# Nanobody design against a CopG family transcriptional regulator

Target, a bacterial CopG family transcriptional regulator: MATTTKRTRFSRRLPDHVTDELVNVLSESKVFGFNDLFERVFENLKVRNAVSGGEEMLRLRAYEKLQNLVTRGLVEKLGKEYKGTARVKEASSEYAAAQEEAAS

Starting nanobody, numbered sequentially along the chain: QVQLVESGGGLVQAGGTLKLSCAASGSISDFAILAWYRQAPGKQRELVASIYDDGGTNYADSVKGRFTISKDNAENTLYLRMNSLKPEDTAVYYCKAILFSSDNTKDYWGQGTQVTVSS

Structure prediction before any mutation:
């Protein structure tokens, strides 16, 4: 039986809170430098008790995920700043709905 | 596959300046993140400064305003300029490079260079 070769495709079973919060913050139709963006993501994850491994490790993962979103066309890079596209706003709405359902 | 070699460490008096270098065997423009870490005796290794491939930088609070991270893509070298050194900065300093590939992250570390700040 052929197995999937893509480890990151486990997000349905192991939620990627970092990517989800990036999408949520970037849906605000604002332009962010990475440090400001990360501070928003970090604070949101702290409120949800979703931080493990410390701030430095989370910052590295957030930067990696952000570059992934740029490659996928969900986020536009403007020099040293980043802006969510319409596609990220659609993803953010799905994220918010999933959060409401999990809370009920 | 990538080698990182630190240099520029040594003994310096408090208030002094040092400039650390980290030479890479491959192209540093391929790395998403380059960083300096340090480890003092009996302490955990801690981030000192990082520089991202978008040009952004991040510093530990304890070194802000005193240390400057920079890189030279043509020379394949990462730098840390350390001013106003304090005895608390005494540590082994390590260069780190991070490559994002496919759905993996690969970390590369140097062997370290000792910095000793005497009072």
């Amino acid at each position: 039986m052929a197995t999937t070769t893509k480890r990151t495709r486990f997000s349905r079973r192991l939620p990627d809170h970092v990517t989800d919060e990036l999408v949520n913050v970037l849906s605000e139709s604002k332009v962010f430098g990475f440090n400001d963006l990360f501070e928003r993501v970090f604070e949101n994850l702290k409120v949800r008790n979703a931080v493990s491994g410390g701030e430095e490790m989370l910052r590295l993962r957030a930067y990696e995920k952000l570059q992934n979103l740029v490659t996928r066309g969900l986020v536009e890079k403007l020099g040293k700043e980043y802006k969510g596209t319409a596609r990220v706003k659609e993803a953010s709405s799905e994220y918010a709905a999933a959060q409401e359902e999990a809370a009920s | 596959q990538v080698q990182l070699v630190e240099s520029g460490g040594g003994l310096v008096q408090a208030g002094g300046t040092l400039k650390l270098s980290c030479a890479a065997s491959g192209s540093i423009s391929d790395f998403a993140i380059l960083a300096w870490y340090r480890q003092a005796p009996g302490k955990q290794r801690e981030l000192v400064a990082s520089i991202y491939d978008d040009g952004g930088t991040n510093y530990a609070d304890s070194v802000k305003g005193r240390f400057t991270i920079s890189k030279d893509n043509a020379e394949n070298t990462l730098y840390l300029r350390m001013n106003s050194l304090k005895p608390e900065d005494t540590a082994v300093y390590y260069c780190k490079a991070i490559l994002f590939s496919s759905d993996n992250t690969k970390d590369y570390w140097g062997q370290g260079t000792q910095v000793t700040v005497s009072s």

All structures and effects on binding described here were computed, not measured.

## CDR2 around target Tyr63

In round 1, the substitutions D54W and N58F cost predicted affinity relative to the starting design. Binder Asp54 had rested against target Tyr63 and hydrogen-bonded to it and to Tyr82, while binder Asn58 had touched target Arg59. The variant could not be placed reliably. Large rings may have fitted these polar sites poorly, but neither was tested alone.

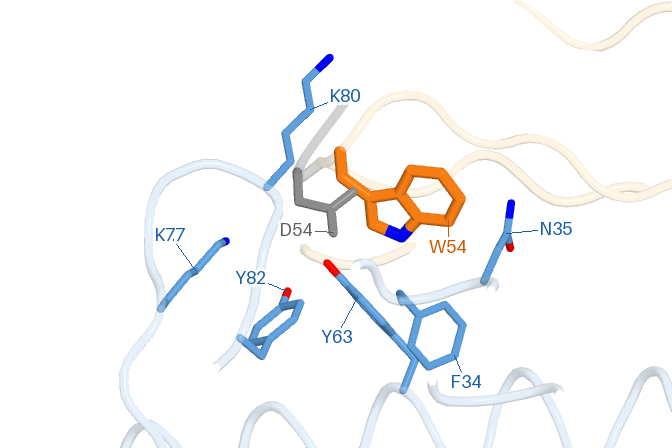
D54W near target Phe34, Tyr63 and Tyr82, with the old side chain gray, the new one orange and target residues blue. The close-ups each come from a single predicted structure, whose polar contacts are dashed; the description keeps to bonds found in a majority of the models.

Given Y52F in round 2, the binder was expected to bind less well. Its Tyr52 had lain against target Phe34 and Tyr63. Removing just the hydroxyl left the binding position uncertain, which suggested that the ring alone was not enough.

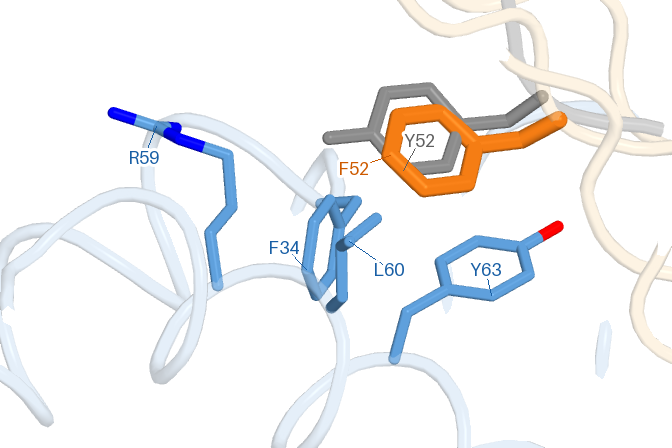
Y52F with target Phe34, Arg59, Leu60 and Tyr63.

The D53F and D54T variant of round 3 showed much weaker predicted binding than the starting design. Both binder aspartates had formed hydrogen bonds to target Tyr63, and no dependable pose emerged without them. Losing their carboxylates near target Lys77 and Lys80 may have contributed.

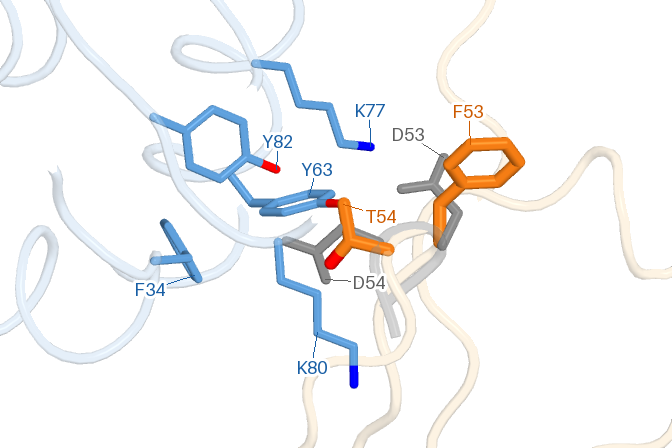
D53F and D54T laid onto the earlier pose, near target Tyr63, Lys77, Lys80 and Tyr82.

## CDR1 and the neighbouring loops

When I33L and F100L were made in round 4, modelled binding went down. Binder Ile33 in CDR1 had contacted target Leu60 and Tyr63, and Phe100 in CDR3 had contacted Tyr63 and Glu64. The variant had no well-defined pose. Both sites stayed hydrophobic, so shape probably mattered at one or both.

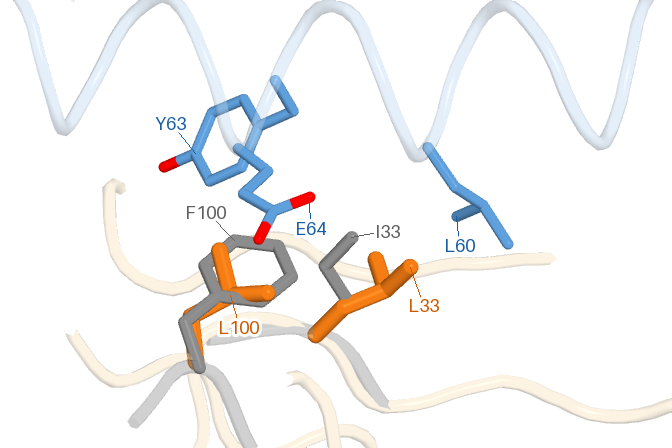
I33L and F100L laid onto the earlier pose, with target Leu60, Tyr63 and Glu64.

As a result of I33L and D54V in round 5, much predicted affinity was lost. Again the complex could not be modelled with confidence. Valine could not replace the side-chain hydrogen bonding of binder Asp54, although the reshaped residue 33 may have shared the blame.

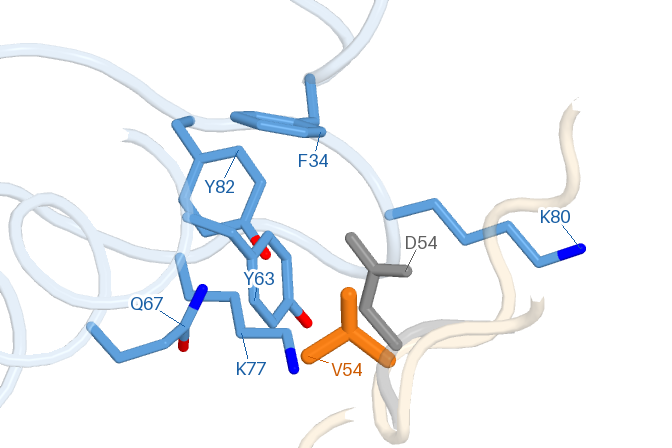
D54V laid onto the earlier pose, near target Phe34, Tyr63, Lys77 and Tyr82.

With G56S in round 6, the binder was expected to bind far better, and this became the best design so far. Gly56 in CDR2 had made no stable contact, whereas serine grazed target Phe34 and Asn35, and binder Tyr52 now reached target Arg59. Such light contact hardly explained the gain; serine, being less flexible than glycine, may have steadied the loop.

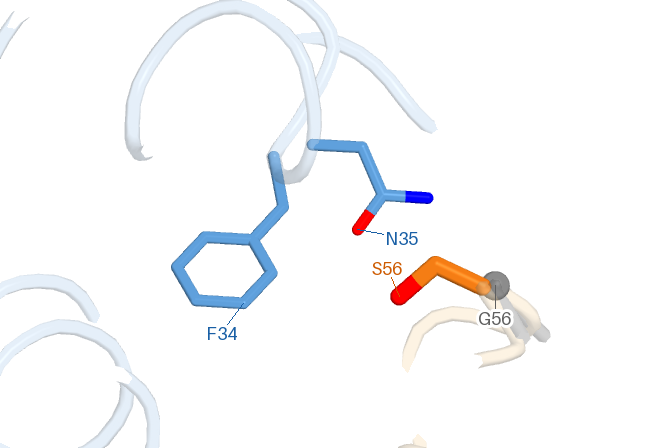
G56S beside target Phe34 and Asn35.

The I33V variant of round 7 showed stronger predicted binding than the best design so far and replaced it. Binder Val33 still met target Leu60 but no longer Tyr63, against which binder Asp53 now settled. The hydrogen bond from binder Thr105 to target Glu64 disappeared. A shorter side chain that kept isoleucine's branching and hydrophobicity may have let the loops sit more snugly.

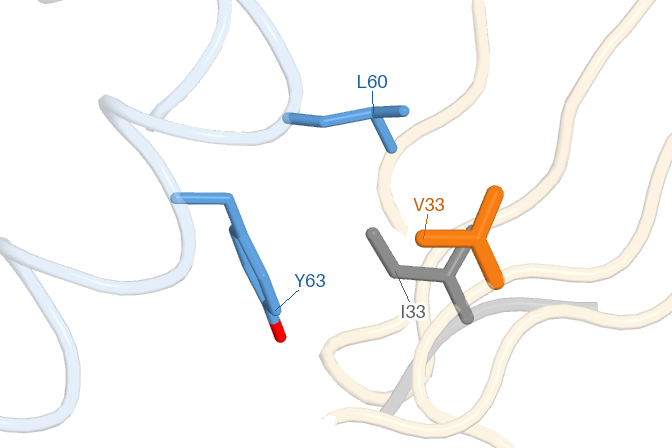
I33V with target Leu60 and Tyr63.

When A32G was made in round 8, modelled binding fell sharply. Alanine and glycine at this CDR1 position both only brushed target Tyr63, so the contacts gave no explanation. Added loop flexibility was one possibility.

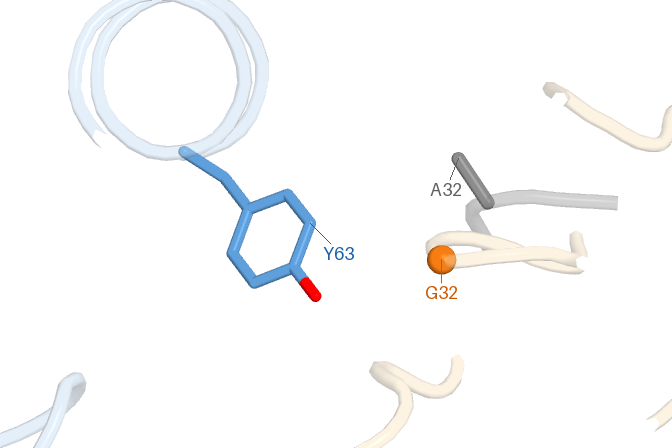
A32G next to target Tyr63.

As a result of D103I in round 9, predicted affinity dropped steeply. Neither side chain at this CDR3 position held a lasting contact with the target. The cause may have been indirect, such as altered loop shape or the loss of a negative charge.

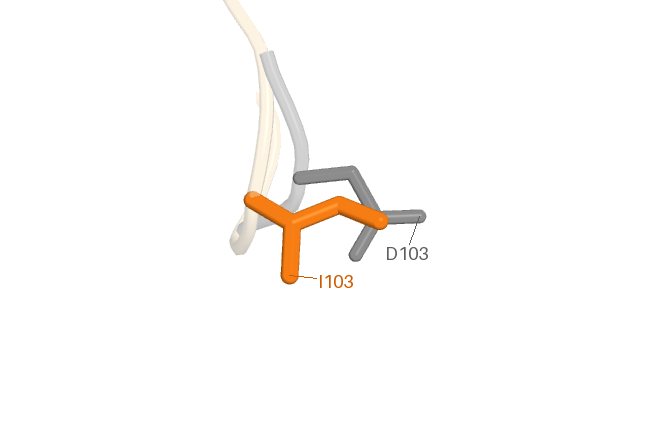
D103I with the old binder laid onto the new pose and no target residue close enough to draw.

## The surface around target Arg59 and Leu60

Given Y52F in round 10, now alongside Ser56 and Val33, the binder was again expected to bind less well. Phenylalanine touched the same target residues as tyrosine (Phe34, Arg59, Leu60 and Tyr63), but the binder sat differently. Taken with round 2, this suggested that the hydroxyl helped to position it.

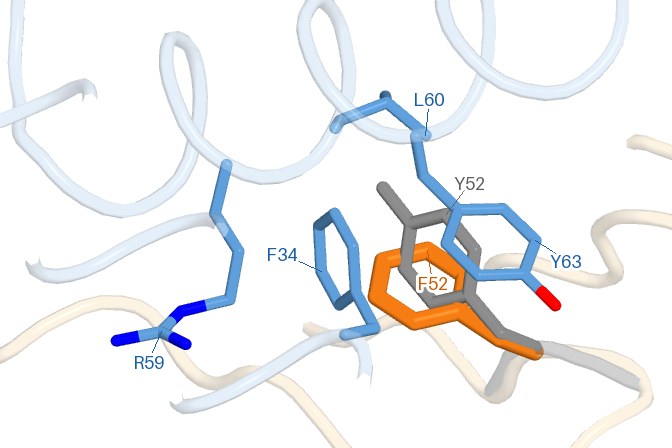
Y52F among target Phe34, Arg59, Leu60 and Tyr63, with the old binder laid onto the new pose.

The A32G and N58A variant of round 11 showed stronger predicted binding and became the best design so far. Binder Asn58 had touched and hydrogen-bonded to target Arg59; alanine lay against Glu56 instead, while Gly32 still only skimmed Tyr63. The pose shifted, bringing binder Val33 onto target Tyr63 and framework Leu47 onto target Met57 and Leu60. Binder Asp54 let go of target Tyr63 and Tyr82.

Since A32G alone had done badly, N58A was the likelier source of the gain, though it was never tried by itself. Its smaller side chain may have allowed closer hydrophobic contact, outweighing the lost hydrogen bonds.

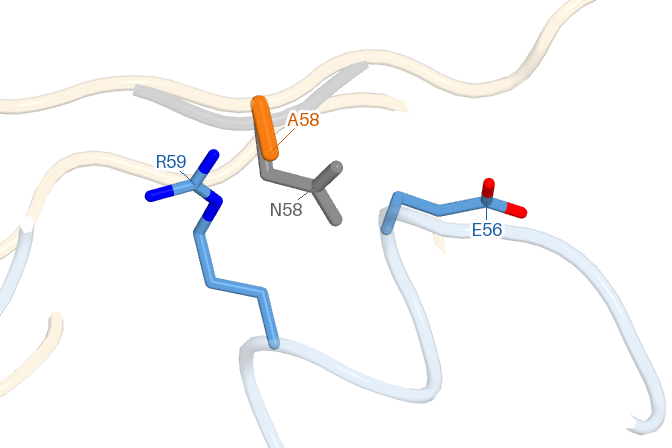
N58A with target Glu56 and Arg59, with the old binder laid onto the new pose.

When F100I was made in round 12, modelled binding went down a long way. Binder Phe100 had spanned target Tyr63, Glu64 and Gln67, and isoleucine kept all but Tyr63. Binder Ala58 gained contact with target Arg59, but Tyr52 lost a hydrogen bond to the target's Leu60 backbone, and Asp53 and Asp54 came away from target Tyr63 and Phe34, respectively. The aromatic ring appeared to help seat the whole interface.

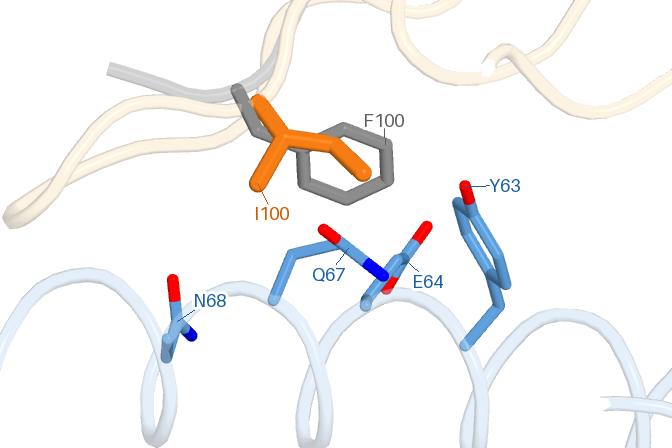
F100I with target Tyr63, Glu64, Gln67 and Asn68, with the old binder laid onto the new pose.

As a result of V33N in round 13, a great deal of predicted affinity was lost. Binder Val33 had nestled against target Leu60 and Tyr63, and the variant gave no trustworthy pose. A polar amide probably suited this hydrophobic patch poorly.

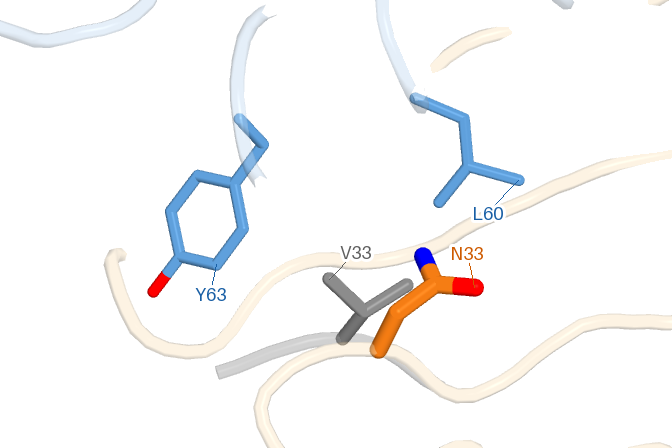
V33N with target Leu60 and Tyr63.

## Positions in CDR3 and CDR2

Given S101T in round 14, the binder was expected to bind about as well as the best design so far, which was retained. Serine and threonine at this CDR3 position both made only glancing contact with target Thr71, so the extra methyl group seemed to have little to do.

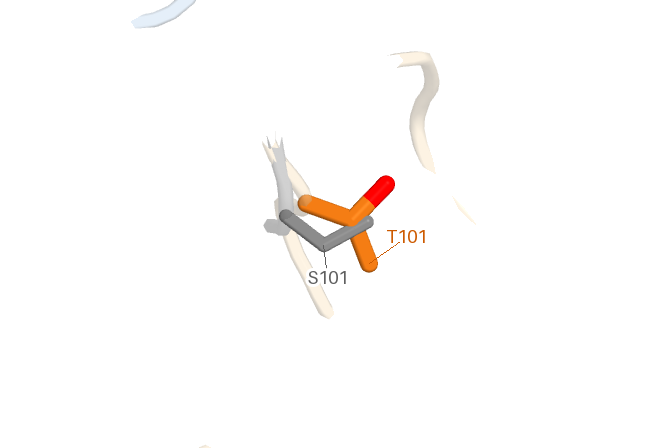
S101T, with no target residue close enough to draw.

The K106F variant of round 15 showed predicted binding on par with the best design so far and was not carried forward. Binder Lys106 in CDR3 had no steady partner, whereas phenylalanine reached target Lys6. Binder Leu47 meanwhile lost contact with target Leu60, and the changes may have offset each other.

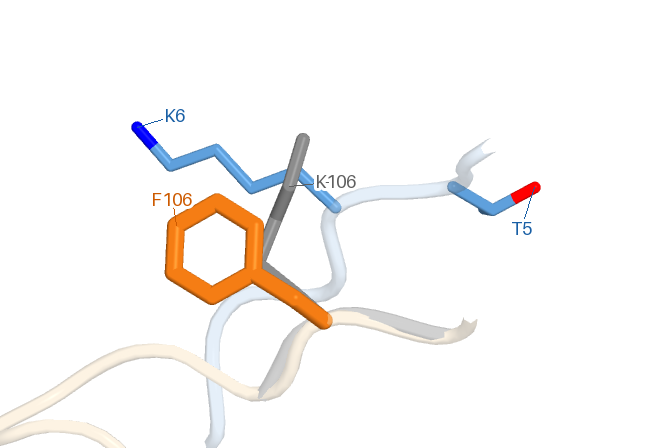
K106F near target Thr5 and Lys6, with the old binder laid onto the new pose.

When T57I was made in round 16, modelled binding stayed put, and the substitution was not kept. Binder Thr57 in CDR2 had only grazed target Arg59, and isoleucine found no consistent contact, so this side chain apparently contributed little.

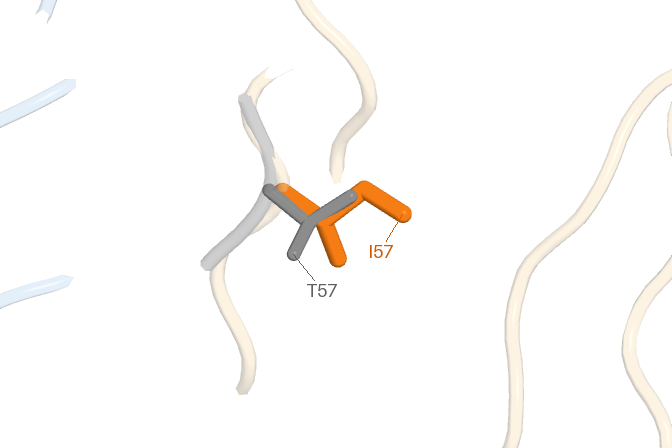
T57I, with no target residue close enough to draw.

## The whole interface

The best design overall came from round 11 and carried A32G, I33V, G56S and N58A. Its interface was modelled with confidence, and its predicted binding was far better than that of the starting design.

Final sequence: QVQLVESGGGLVQAGGTLKLSCAASGSISDFGVLAWYRQAPGKQRELVASIYDDGSTAYADSVKGRFTISKDNAENTLYLRMNSLKPEDTAVYYCKAILFSSDNTKDYWGQGTQVTVSS

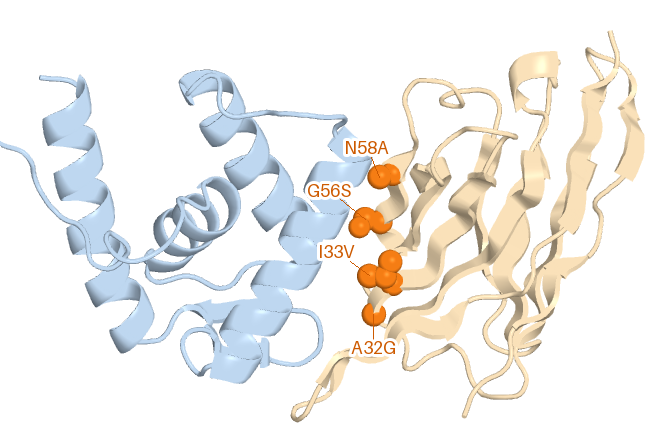
The final complex, with the target pale blue, the binder pale orange and side chains that differ from the start as orange spheres.

The predictions favored a binder that enclosed target Leu60 and Tyr63. This called for a compact, branched hydrophobic residue at binder position 33, a tyrosine at 52 that also hydrogen-bonded to the target's Leu60 backbone, and an aromatic ring at 100 reaching Tyr63, Glu64 and Gln67. Framework Leu47 extended the contact over target Glu56, Met57 and Leu60.

In CDR2, the predictions favored small, mostly polar side chains. Binder Asp53 hydrogen-bonded to target Tyr63 and formed a salt bridge with Lys77, while Asp54 met Phe34 and the Asn35 backbone, although neither aspartate was replaced on its own. Serine suited position 56 beside target Asn35, and alanine, paired with Gly32, suited position 58 beside target Glu56.

Binder positions 57, 101 and 106 tolerated the substitutions tried without predicted gain. The predictions argued against a polar residue at 33, removing the Tyr52 hydroxyl, an aliphatic residue at 100, introducing Gly32 alone, and swapping Asp103 for a hydrophobic residue, even though it had no steady contact with the target.